The target was a secreted protein from Streptomyces, and the binder was a 123-residue nanobody.

Target sequence: MKIRRTLTAAVMLGASAVVPTAGAAVAASAPASAARIAAVDCDWDIEGREGIRHMHYKAGATFRGGPYSECDGYKQPNQGWAHATCYYYNPARGTKWFWSPDWTSWVYSGNVTFPYGDEPTRRC

Starting nanobody: QVQLQESGGGLVQAGGSLRVSCAASGRKKRIFAMAWFRQAPGKEREFLAAMIANVITEYGDSVRGRFTISRDYAKNSVDLQLDGLRPEDTAVYYCAAKTKITIGVGESEFDYWGQGTQVTVSS

Predicted starting complex, target first:
Amino acid sequence: MKIRRTLTAAVMLGASAVVPTAGAAVAASAPASAARIAAVDCDWDIEGREGIRHMHYKAGATFRGGPYSECDGYKQPNQGWAHATCYYYNPARGTKWFWSPDWTSWVYSGNVTFPYGDEPTRRC
Amino acid sequence: QVQLQESGGGLVQAGGSLRVSCAASGRKKRIFAMAWFRQAPGKEREFLAAMIANVITEYGDSVRGRFTISRDYAKNSVDLQLDGLRPEDTAVYYCAAKTKITIGVGESEFDYWGQGTQVTVSS
């Protein structure tokens, strides 16, 4: 069976930056398999659409199940536009992430811009 | 895990319309995509339509232009509007969901399935 894809998302403009690597806190004496960073939540959805901003993402931006680089996600083949509503700041890693209700997923702040206004100021 | 419940099936005359709905419930788990499939007796399960996140819709070739997938935010459901129904559309209609963040819509992509709702189209 042939499946024809139809993309219905709105399209606008933007820019990007780099995701810092996740840091691990290491136990000094335990076997190396004891990871220092607790398992991250890669299955984190935010309800609602309040505080919408128009976000541009670059080609290669990965939209992930949680606001962590360890989480699997979909790597965008092309630049595009999406809505973003809120941010998550990871103090352990110094990284900021935006929730997109369009993609029901998270994108690293370094891979997006907000050319038509300020980025989201509401914390998720 | 995710539990899916279809509704809205029934008997309809050829040329008529039905709307089938799929509600997700159960233990909270992120759903990335929802889709509709159907299966007539003696046939393979057929992809009909998918809504991937809130941005991509896909349709199977046999139903493009007649069936419309949409999200109903008031009912928190993913619906399939079936227009221009024909006797060959008679089948059990299944809702499916996946949590993996991929845009594929093959049957094996979907891990959660409803029990199905019967749609019967008479002449």
């Amino acid at each position: 069976m042939k499946i024809r894809r139809t993309l219905t998302a709105a399209v606008m403009l933007g820019a990007s930056a780099v995701v810092p690597t996740a840091g691990a806190a290491v136990a000094a004496s335990a076997p190396a398999s004891a990871a220092r960073i607790a398992a991250v939540d890669c299955d984190w959805d935010i309800e609602g659409r309040e505080g919408i901003r128009h976000m541009h993402y670059k080609a290669g931006a990965t939209f992930r199940g949680g606001p962590y680089s360890e989480c699997d996600g979909y790597k965008q083949p092309n630049q595009g536009w999406a809505h973003a509503t809120c941010y998550y700041y990871n103090p352990a890693r110094g990284t900021k992430w935006f929730w997109s209700p369009d993609w029901t997923s998270w994108v690293y702040s370094g891979n997006v811009t907000f050319p038509y206004g300020d980025e989201p100021t509401r914390r998720c | 895990q995710v539990q899916l419940q279809e509704s809205g099936g029934g008997l309809v005359q050829a040329g008529g319309s039905l709307r089938v709905s799929c509600a997700a419930s159960g233990r909270k788990k992120r759903i990335f995509a929802m889709a509709w499939f159907r299966q007539a007796p003696g046939k393979e399960r057929e992809f009909l339509a998918a809504m991937i996140a809130n941005v991509i819709t896909e349709y199977g070739d046999s139903v493009r232009g007649r069936f419309t997938i949409s999200r109903d935010y008031a009912k928190n459901s993913v619906d399939l509007q079936l227009d221009g129904l024909r006797p060959e559309d008679t089948a059990v209609y299944y809702c499916a969901a996946k949590t993996k963040i991929t845009i594929g819509v093959g049957e094996s992509e979907f891990d959660y399935w409803g029990q199905g709702t019967q749609v019967t189209v008479s002449s």

The site included an acidic target loop around Asp43 and Asp45, a stretch from Pro101 to Thr104, and strand residues Arg64, Gly73 and Tyr74. At the start, the binder's CDR1 met the acidic loop, CDR2 lay against target Asp102 and Trp103, and CDR3 covered the strands. Numbering is sequential along each chain, not by an antibody scheme. No affinity experiments support this account; structures and outcomes alike are predictions.

## Trial 1: A53V and I103A

Should A53V and I103A be adopted, the target was predicted to be held far more weakly. Binder Ala53 had rested on target Trp103, and binder Ile103 on target Tyr74. The variant could not be placed reliably. Trimming the isoleucine probably removed useful hydrophobic cover from the tyrosine, though the two substitutions were not separated.

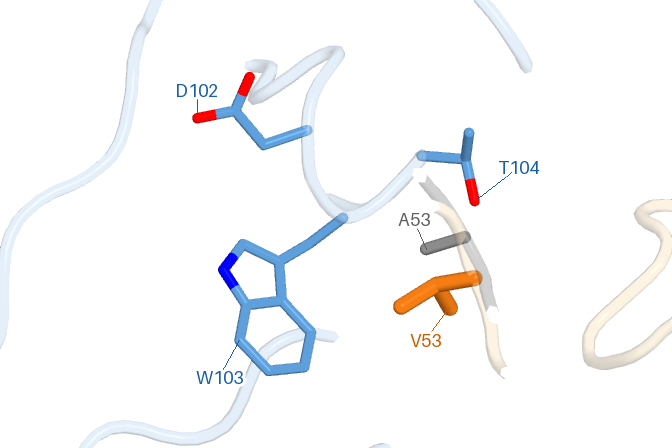
A53V beside target Asp102, Trp103 and Thr104, with the old side chain gray, the new one orange and target residues blue. Here and below, any dashes link polar atoms that lie close in one sampled model; the discussion ignores those that don't recur across predictions.

## Trial 2: A53Q and Y59H

The model returned severely impaired binding for A53Q with Y59H. No dependable complex emerged. Binder Tyr59 had made no lasting target contact, so suspicion fell on position 53, where a long, polar glutamine may have fitted poorly against target Trp103.

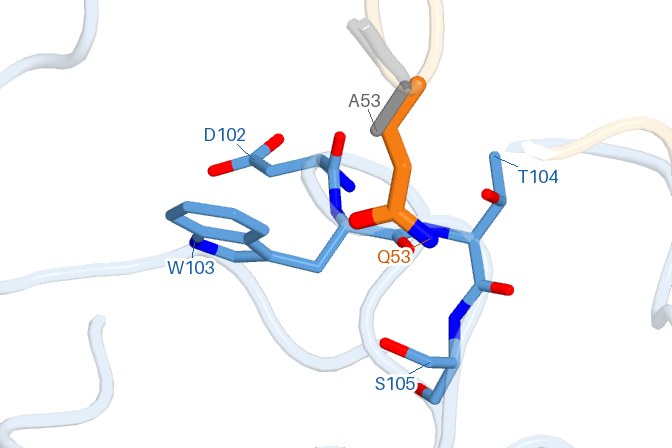
A53Q laid onto the earlier pose, near target Asp102, Trp103 and Thr104.

## Trial 3: R30Q and F32A

For predicted binding, R30Q with F32A was very harmful. Binder Arg30 had engaged target Asp43, Asp45 and the Thr104 backbone, while binder Phe32 leaned on target Trp103. The new pose was uncertain, but losing either a positive charge beside the acidic loop or an aromatic contact could have been costly.

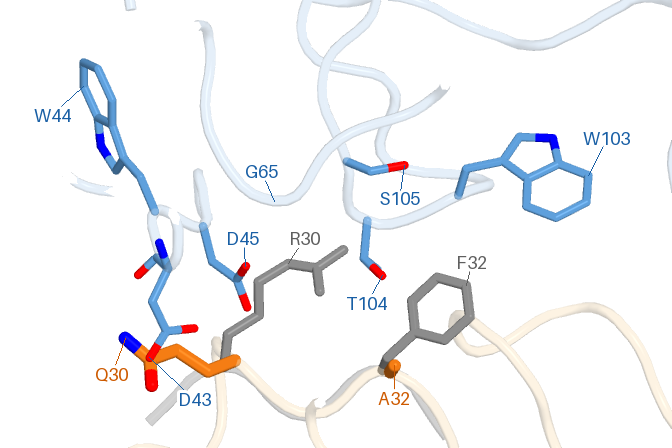
R30Q and F32A superposed on the earlier pose, with target Asp43, Asp45, Trp103 and Thr104.

## Trial 4: A53V and I101Y

The binder with A53V and I101Y was expected to bind about as avidly as the best design so far, and was not kept. Binder Val53 still met target Trp103, and binder Tyr101 traded target Arg64 for Asp72 while retaining Gly73 and Tyr74. Elsewhere, binder Phe32 gained target Tyr74, while binder Arg30 and Ile56 lost target Asp45 and Trp103, respectively. Valine's acceptance here suggested that I103A had been the larger problem in trial 1.

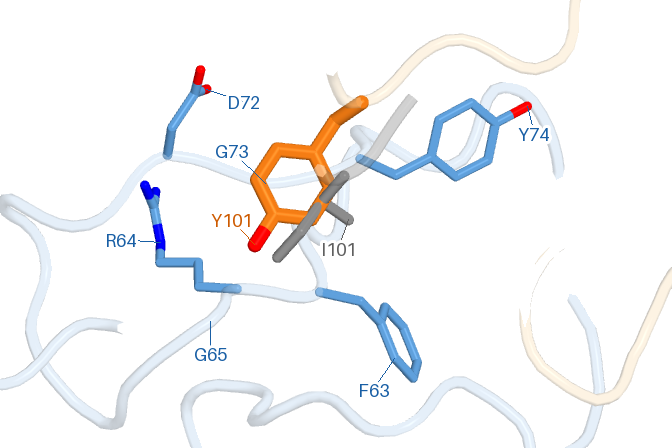
I101Y among target Arg64, Asp72, Gly73 and Tyr74.

## Trial 5: Y59H and V105T

The modelled grip of the Y59H and V105T variant neither tightened nor loosened appreciably, so the starting design stayed. Neither binder position contacted the target consistently, before or after. This strengthened the case against A53Q in trial 2.

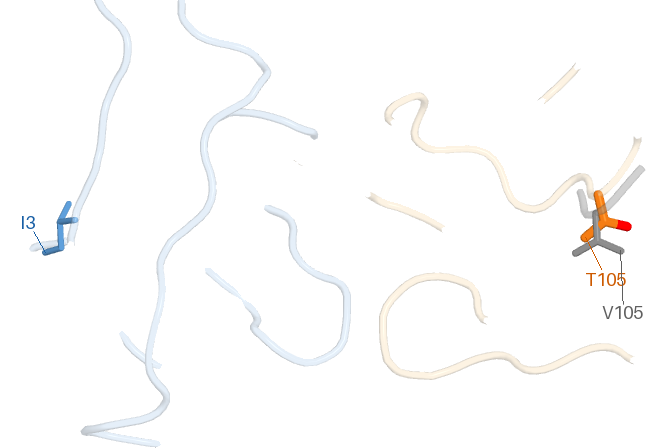
V105T with target Ile3.

## Trial 6: N54H and I56Y

Were N54H and I56Y adopted, the target was expected to be held about equally tightly, and neither was retained. Binder His54 preserved the main-chain hydrogen bond with target Asp102 but lost asparagine's bond to the target's Pro101 backbone. Binder Tyr56 only grazed target Trp103, where isoleucine had packed. Binder Arg30 gave up packing against target Asp43 but gained contacts with Gly65 and Thr104, perhaps offsetting the losses.

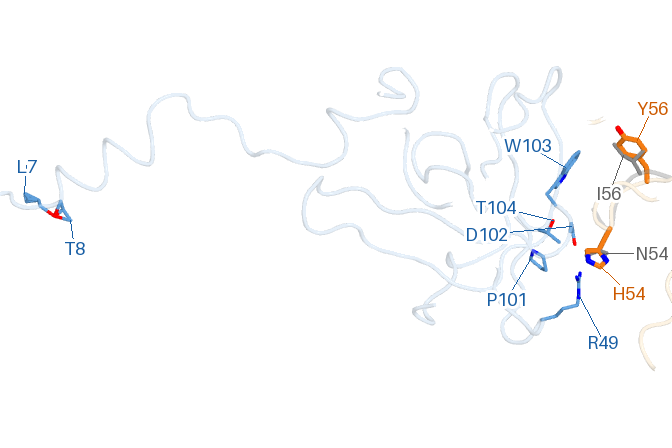
N54H and I56Y near target Pro101, Asp102 and Trp103.

## Trial 7: R30K and A53I

The computed result for R30K with A53I was greatly impaired binding. No trustworthy pose was found. Lysine retained binder Arg30's charge but lacked its branched array of hydrogen-bond donors, while isoleucine at binder position 53 may have crowded target Trp103. Either could have been responsible.

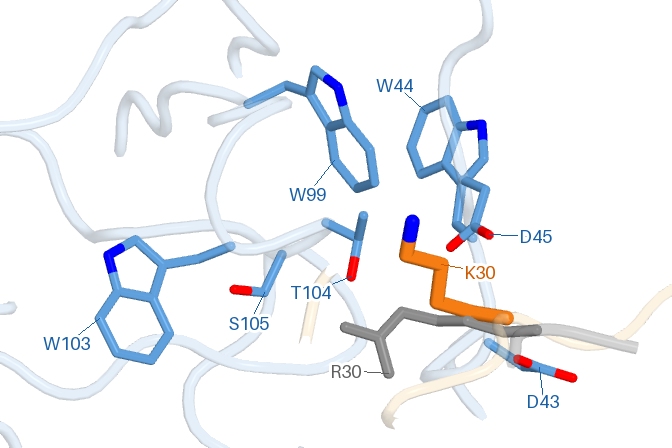
R30K placed on the earlier pose, beside target Asp43, Asp45 and Thr104.

## Trial 8: I101V and I103L

For modelled binding, I101V with I103L was beneficial, and this became the best design so far. Binder Val101 kept target Arg64, Gly73 and Tyr74 and added a main-chain hydrogen bond with that tyrosine, which binder Leu103 also covered. The pose shifted: binder Arg30 now formed a salt bridge and a main-chain bond with target Asp43 and touched Trp44. Reshaping the two aliphatic side chains may have let the whole nanobody settle better.

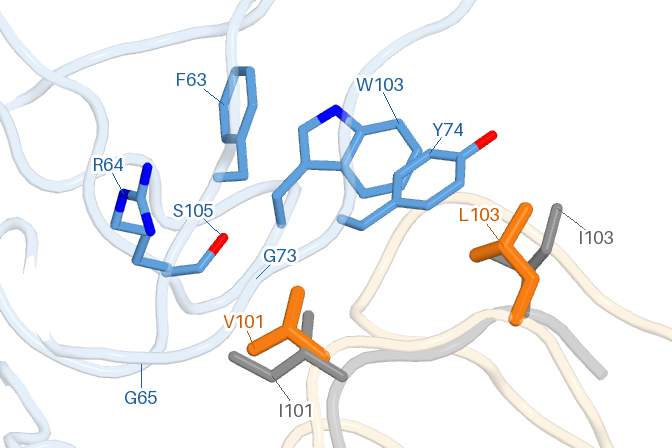
I101V and I103L against target Arg64, Gly73 and Tyr74.

## Trial 9: V55I and G104D

With V55I and G104D, the binder was predicted to bind far less avidly than the best design so far. Binder Ile55 met target Asp102 and Trp103 as valine had, and binder Asp104 brushed target Lys2, where glycine had made no steady contact. The pose moved, however, and binder Thr99 lost a hydrogen bond to target Asp43. The local contacts alone did not explain so large a drop.

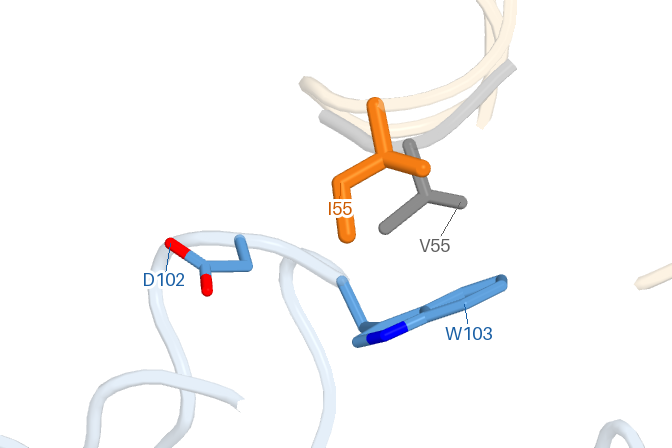
V55I beside target Asp102 and Trp103, with the old binder laid onto the new pose.

## Trial 10: R30S and L103V

The predicted grip of the R30S and L103V variant loosened sharply. Binder Arg30 had been bonding to the target backbone at Cys42, Gly65 and Thr104 while pairing with Asp43, a network serine was presumably too short to span. Valine at binder position 103 may also have reached target Tyr74 less well than leucine. There was no reliable structure to check either idea.

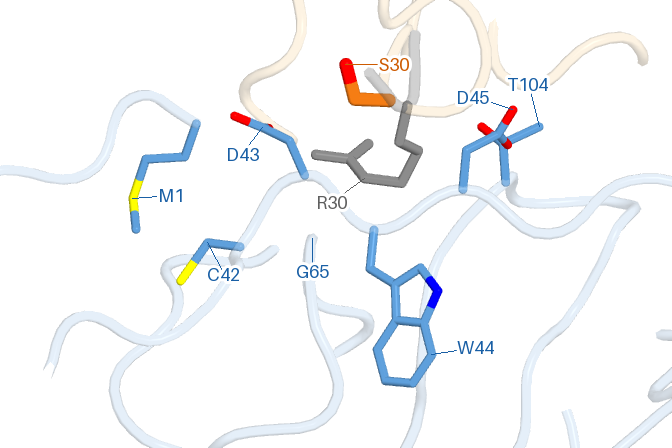
R30S overlaid on the earlier pose, with target Cys42, Asp43, Gly65 and Thor104.

## Trial 11: N54Q and I56K

With N54Q and I56K adopted, the target was predicted to be held more tightly, and both were carried forward. Binder Gln54 kept its contacts with target Asp102, though not the bond to Pro101, and binder Lys56 took over the packing against target Trp103. In a shifted pose, binder Phe32 gained target Tyr74 and binder Val101 gained target Gly65, while binder Arg30 lost target Trp44, Trp99 and its main-chain bond with Asp43. Lysine plausibly suited an aromatic ring next to an aspartate, but its contribution was not isolated.

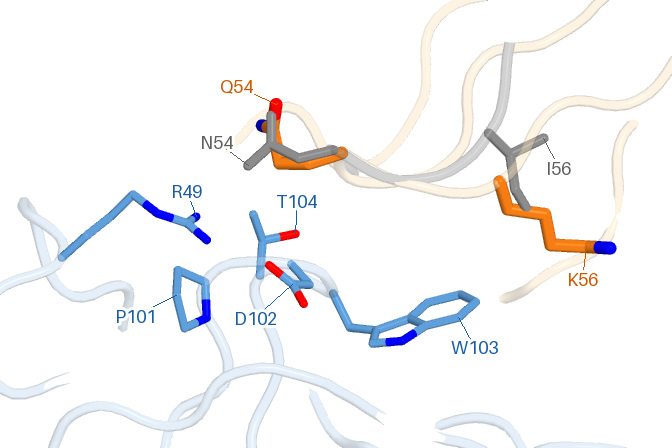
N54Q and I56K alongside target Pro101, Asp102 and Trp103.

## Trial 12: F32W and T102D

The model gave badly impaired binding for F32W with T102D. Binder Phe32 had rested on target Tyr74, and binder Thr102 had skimmed target Gly73 and Tyr74. The variant's placement was unresolved; a bulkier ring or a carboxylate at this largely uncharged patch might have been to blame.

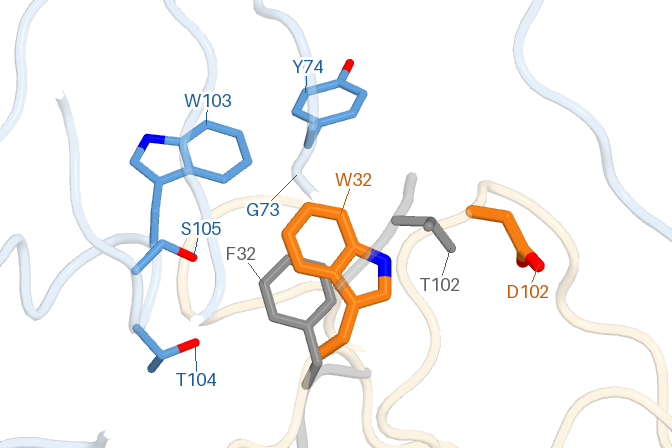
F32W and T102D near target Gly73, Tyr74 and Trp103.

## Trial 13: R30K and V101N

For computed binding, R30K with V101N was highly damaging. No convincing pose remained. Lysine again probably failed to reproduce binder Arg30's hydrogen bonds, while asparagine put a polar amide where binder Val101 had nestled against target Arg64, Gly65 and Tyr74. The two effects could not be separated.

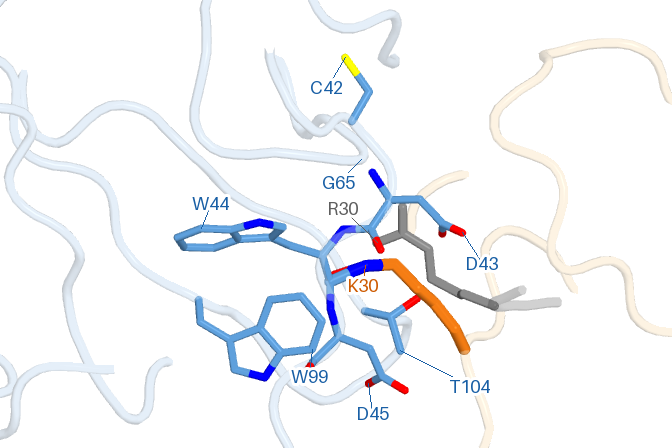
R30K among target Cys42, Asp43, Gly65 and Thor104.

## Trial 14: T57A and G104D

The binder with T57A and G104D was expected to bind more avidly than the best design so far, and replaced it. Neither position held a steady target contact before or after, so any effect was presumably indirect. The gains lay in CDR1: binder Arg27 formed a salt bridge with target Asp43, binder Lys29 bonded to that residue's backbone, and binder Arg30's backbone bonded to target Asp45. G104D's acceptance here cast suspicion on V55I in trial 9, although the backgrounds differed.

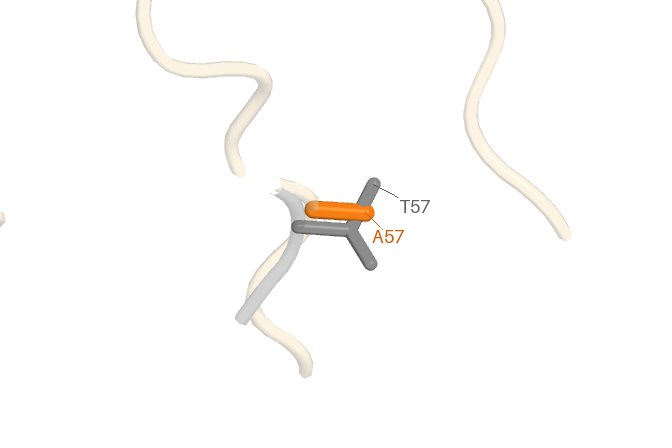
T57A, with no target residue close enough to be drawn.

## Trial 15: T102L and L103Y

The modelled grip of the T102L and L103Y variant slackened greatly. Binder Leu102 reached target Asp72, whereas threonine had only grazed Tyr74, and binder Tyr103 stayed on target Tyr74. But binder Phe32 and Val101 both lost that ring, and binder Gln54 lost its packing against target Asp102. The larger side chains may have displaced their neighbours, despite a new main-chain bond between binder Val101 and target Gly73.

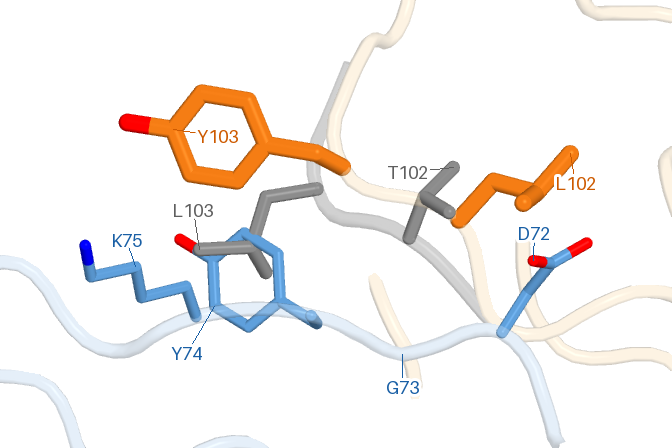
T102L and L103Y near target Asp72, Gly73 and Tyr74, with the old binder laid onto the new pose.

## Trial 16: Q54E and L103F

Should Q54E and L103F be adopted, a far weaker hold on the target was predicted. The complex could not be modelled with confidence. Binder Gln54 had by now been bonding to the target backbone at both Pro101 and Asp102; glutamate would lack its side-chain donor and might repel the aspartate. Phenylalanine at binder position 103 may also have been too bulky against target Tyr74.

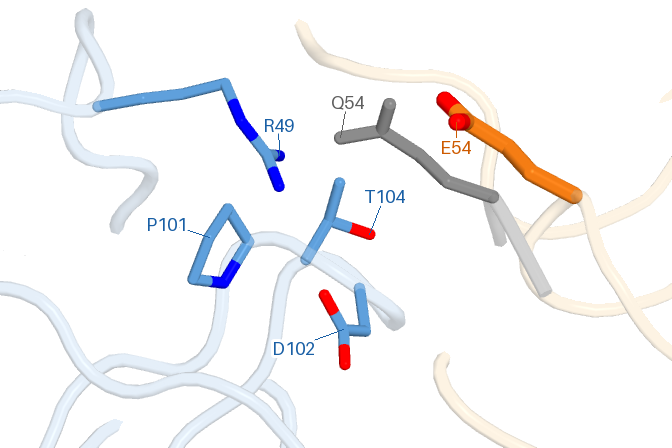
Q54E beside target Arg49, Pro101 and Asp102.

## Trial 17: K29R and V101W

The model's verdict on K29R with V101W was strongly impaired binding. Binder Lys29 had engaged target Asp43, and binder Val101 had sat against target Gly65 and Tyr74. The variant gave no credible pose. Tryptophan may have been too large, but tyrosine had been tolerated there in trial 4, and K29R could not be excluded.

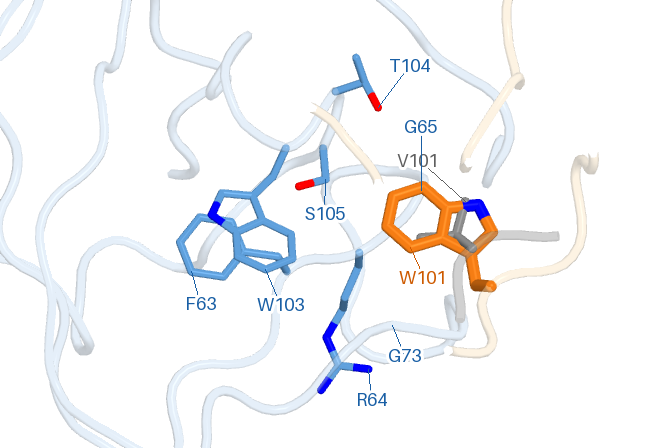
V101W near target Arg64, Gly65 and Gly73.

## The best design and what the target favored

The overall best design came from trial 14 and carried N54Q, I56K, T57A, I101V, I103L and G104D. It was predicted to bind far better than the start, with a confidently modelled interface.

Final nanobody: QVQLQESGGGLVQAGGSLRVSCAASGRKKRIFAMAWFRQAPGKEREFLAAMIAQVKAEYGDSVRGRFTISRDYAKNSVDLQLDGLRPEDTAVYYCAAKTKVTLDVGESEFDYWGQGTQVTVSS

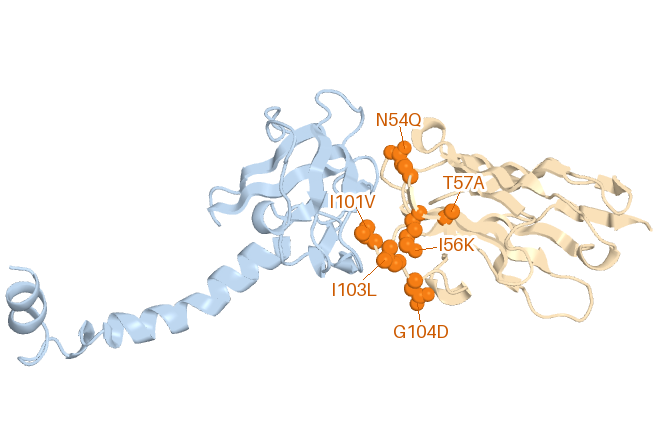
The whole final complex, with the target pale blue, the binder pale orange and side chains that differ from the start as orange spheres.

The predictions favored a basic CDR1 against the target's acidic loop, with binder Arg27 and Lys29 supporting Arg30. That arginine tied target Asp43 to the backbone of Cys42, Gly65 and Thor104, and every variant replacing it, even with lysine, fared far worse.

Against target Pro101 to Thr104, they favored a small residue at binder position 53, a neutral hydrogen-bonding one at 54, valine at 55 and lysine at 56. Around target Tyr74, they favored binder Phe32 with the modest aliphatic side chains of Val101 and Leu103.

They argued against glutamine or isoleucine at binder position 53, an acid at 54, isoleucine at 55, asparagine or tryptophan at 101, the replacements tried for Lys29, Phe32 and Thr102, and smaller or aromatic residues at 103. Because substitutions always came in pairs, each single-position preference remained an inference.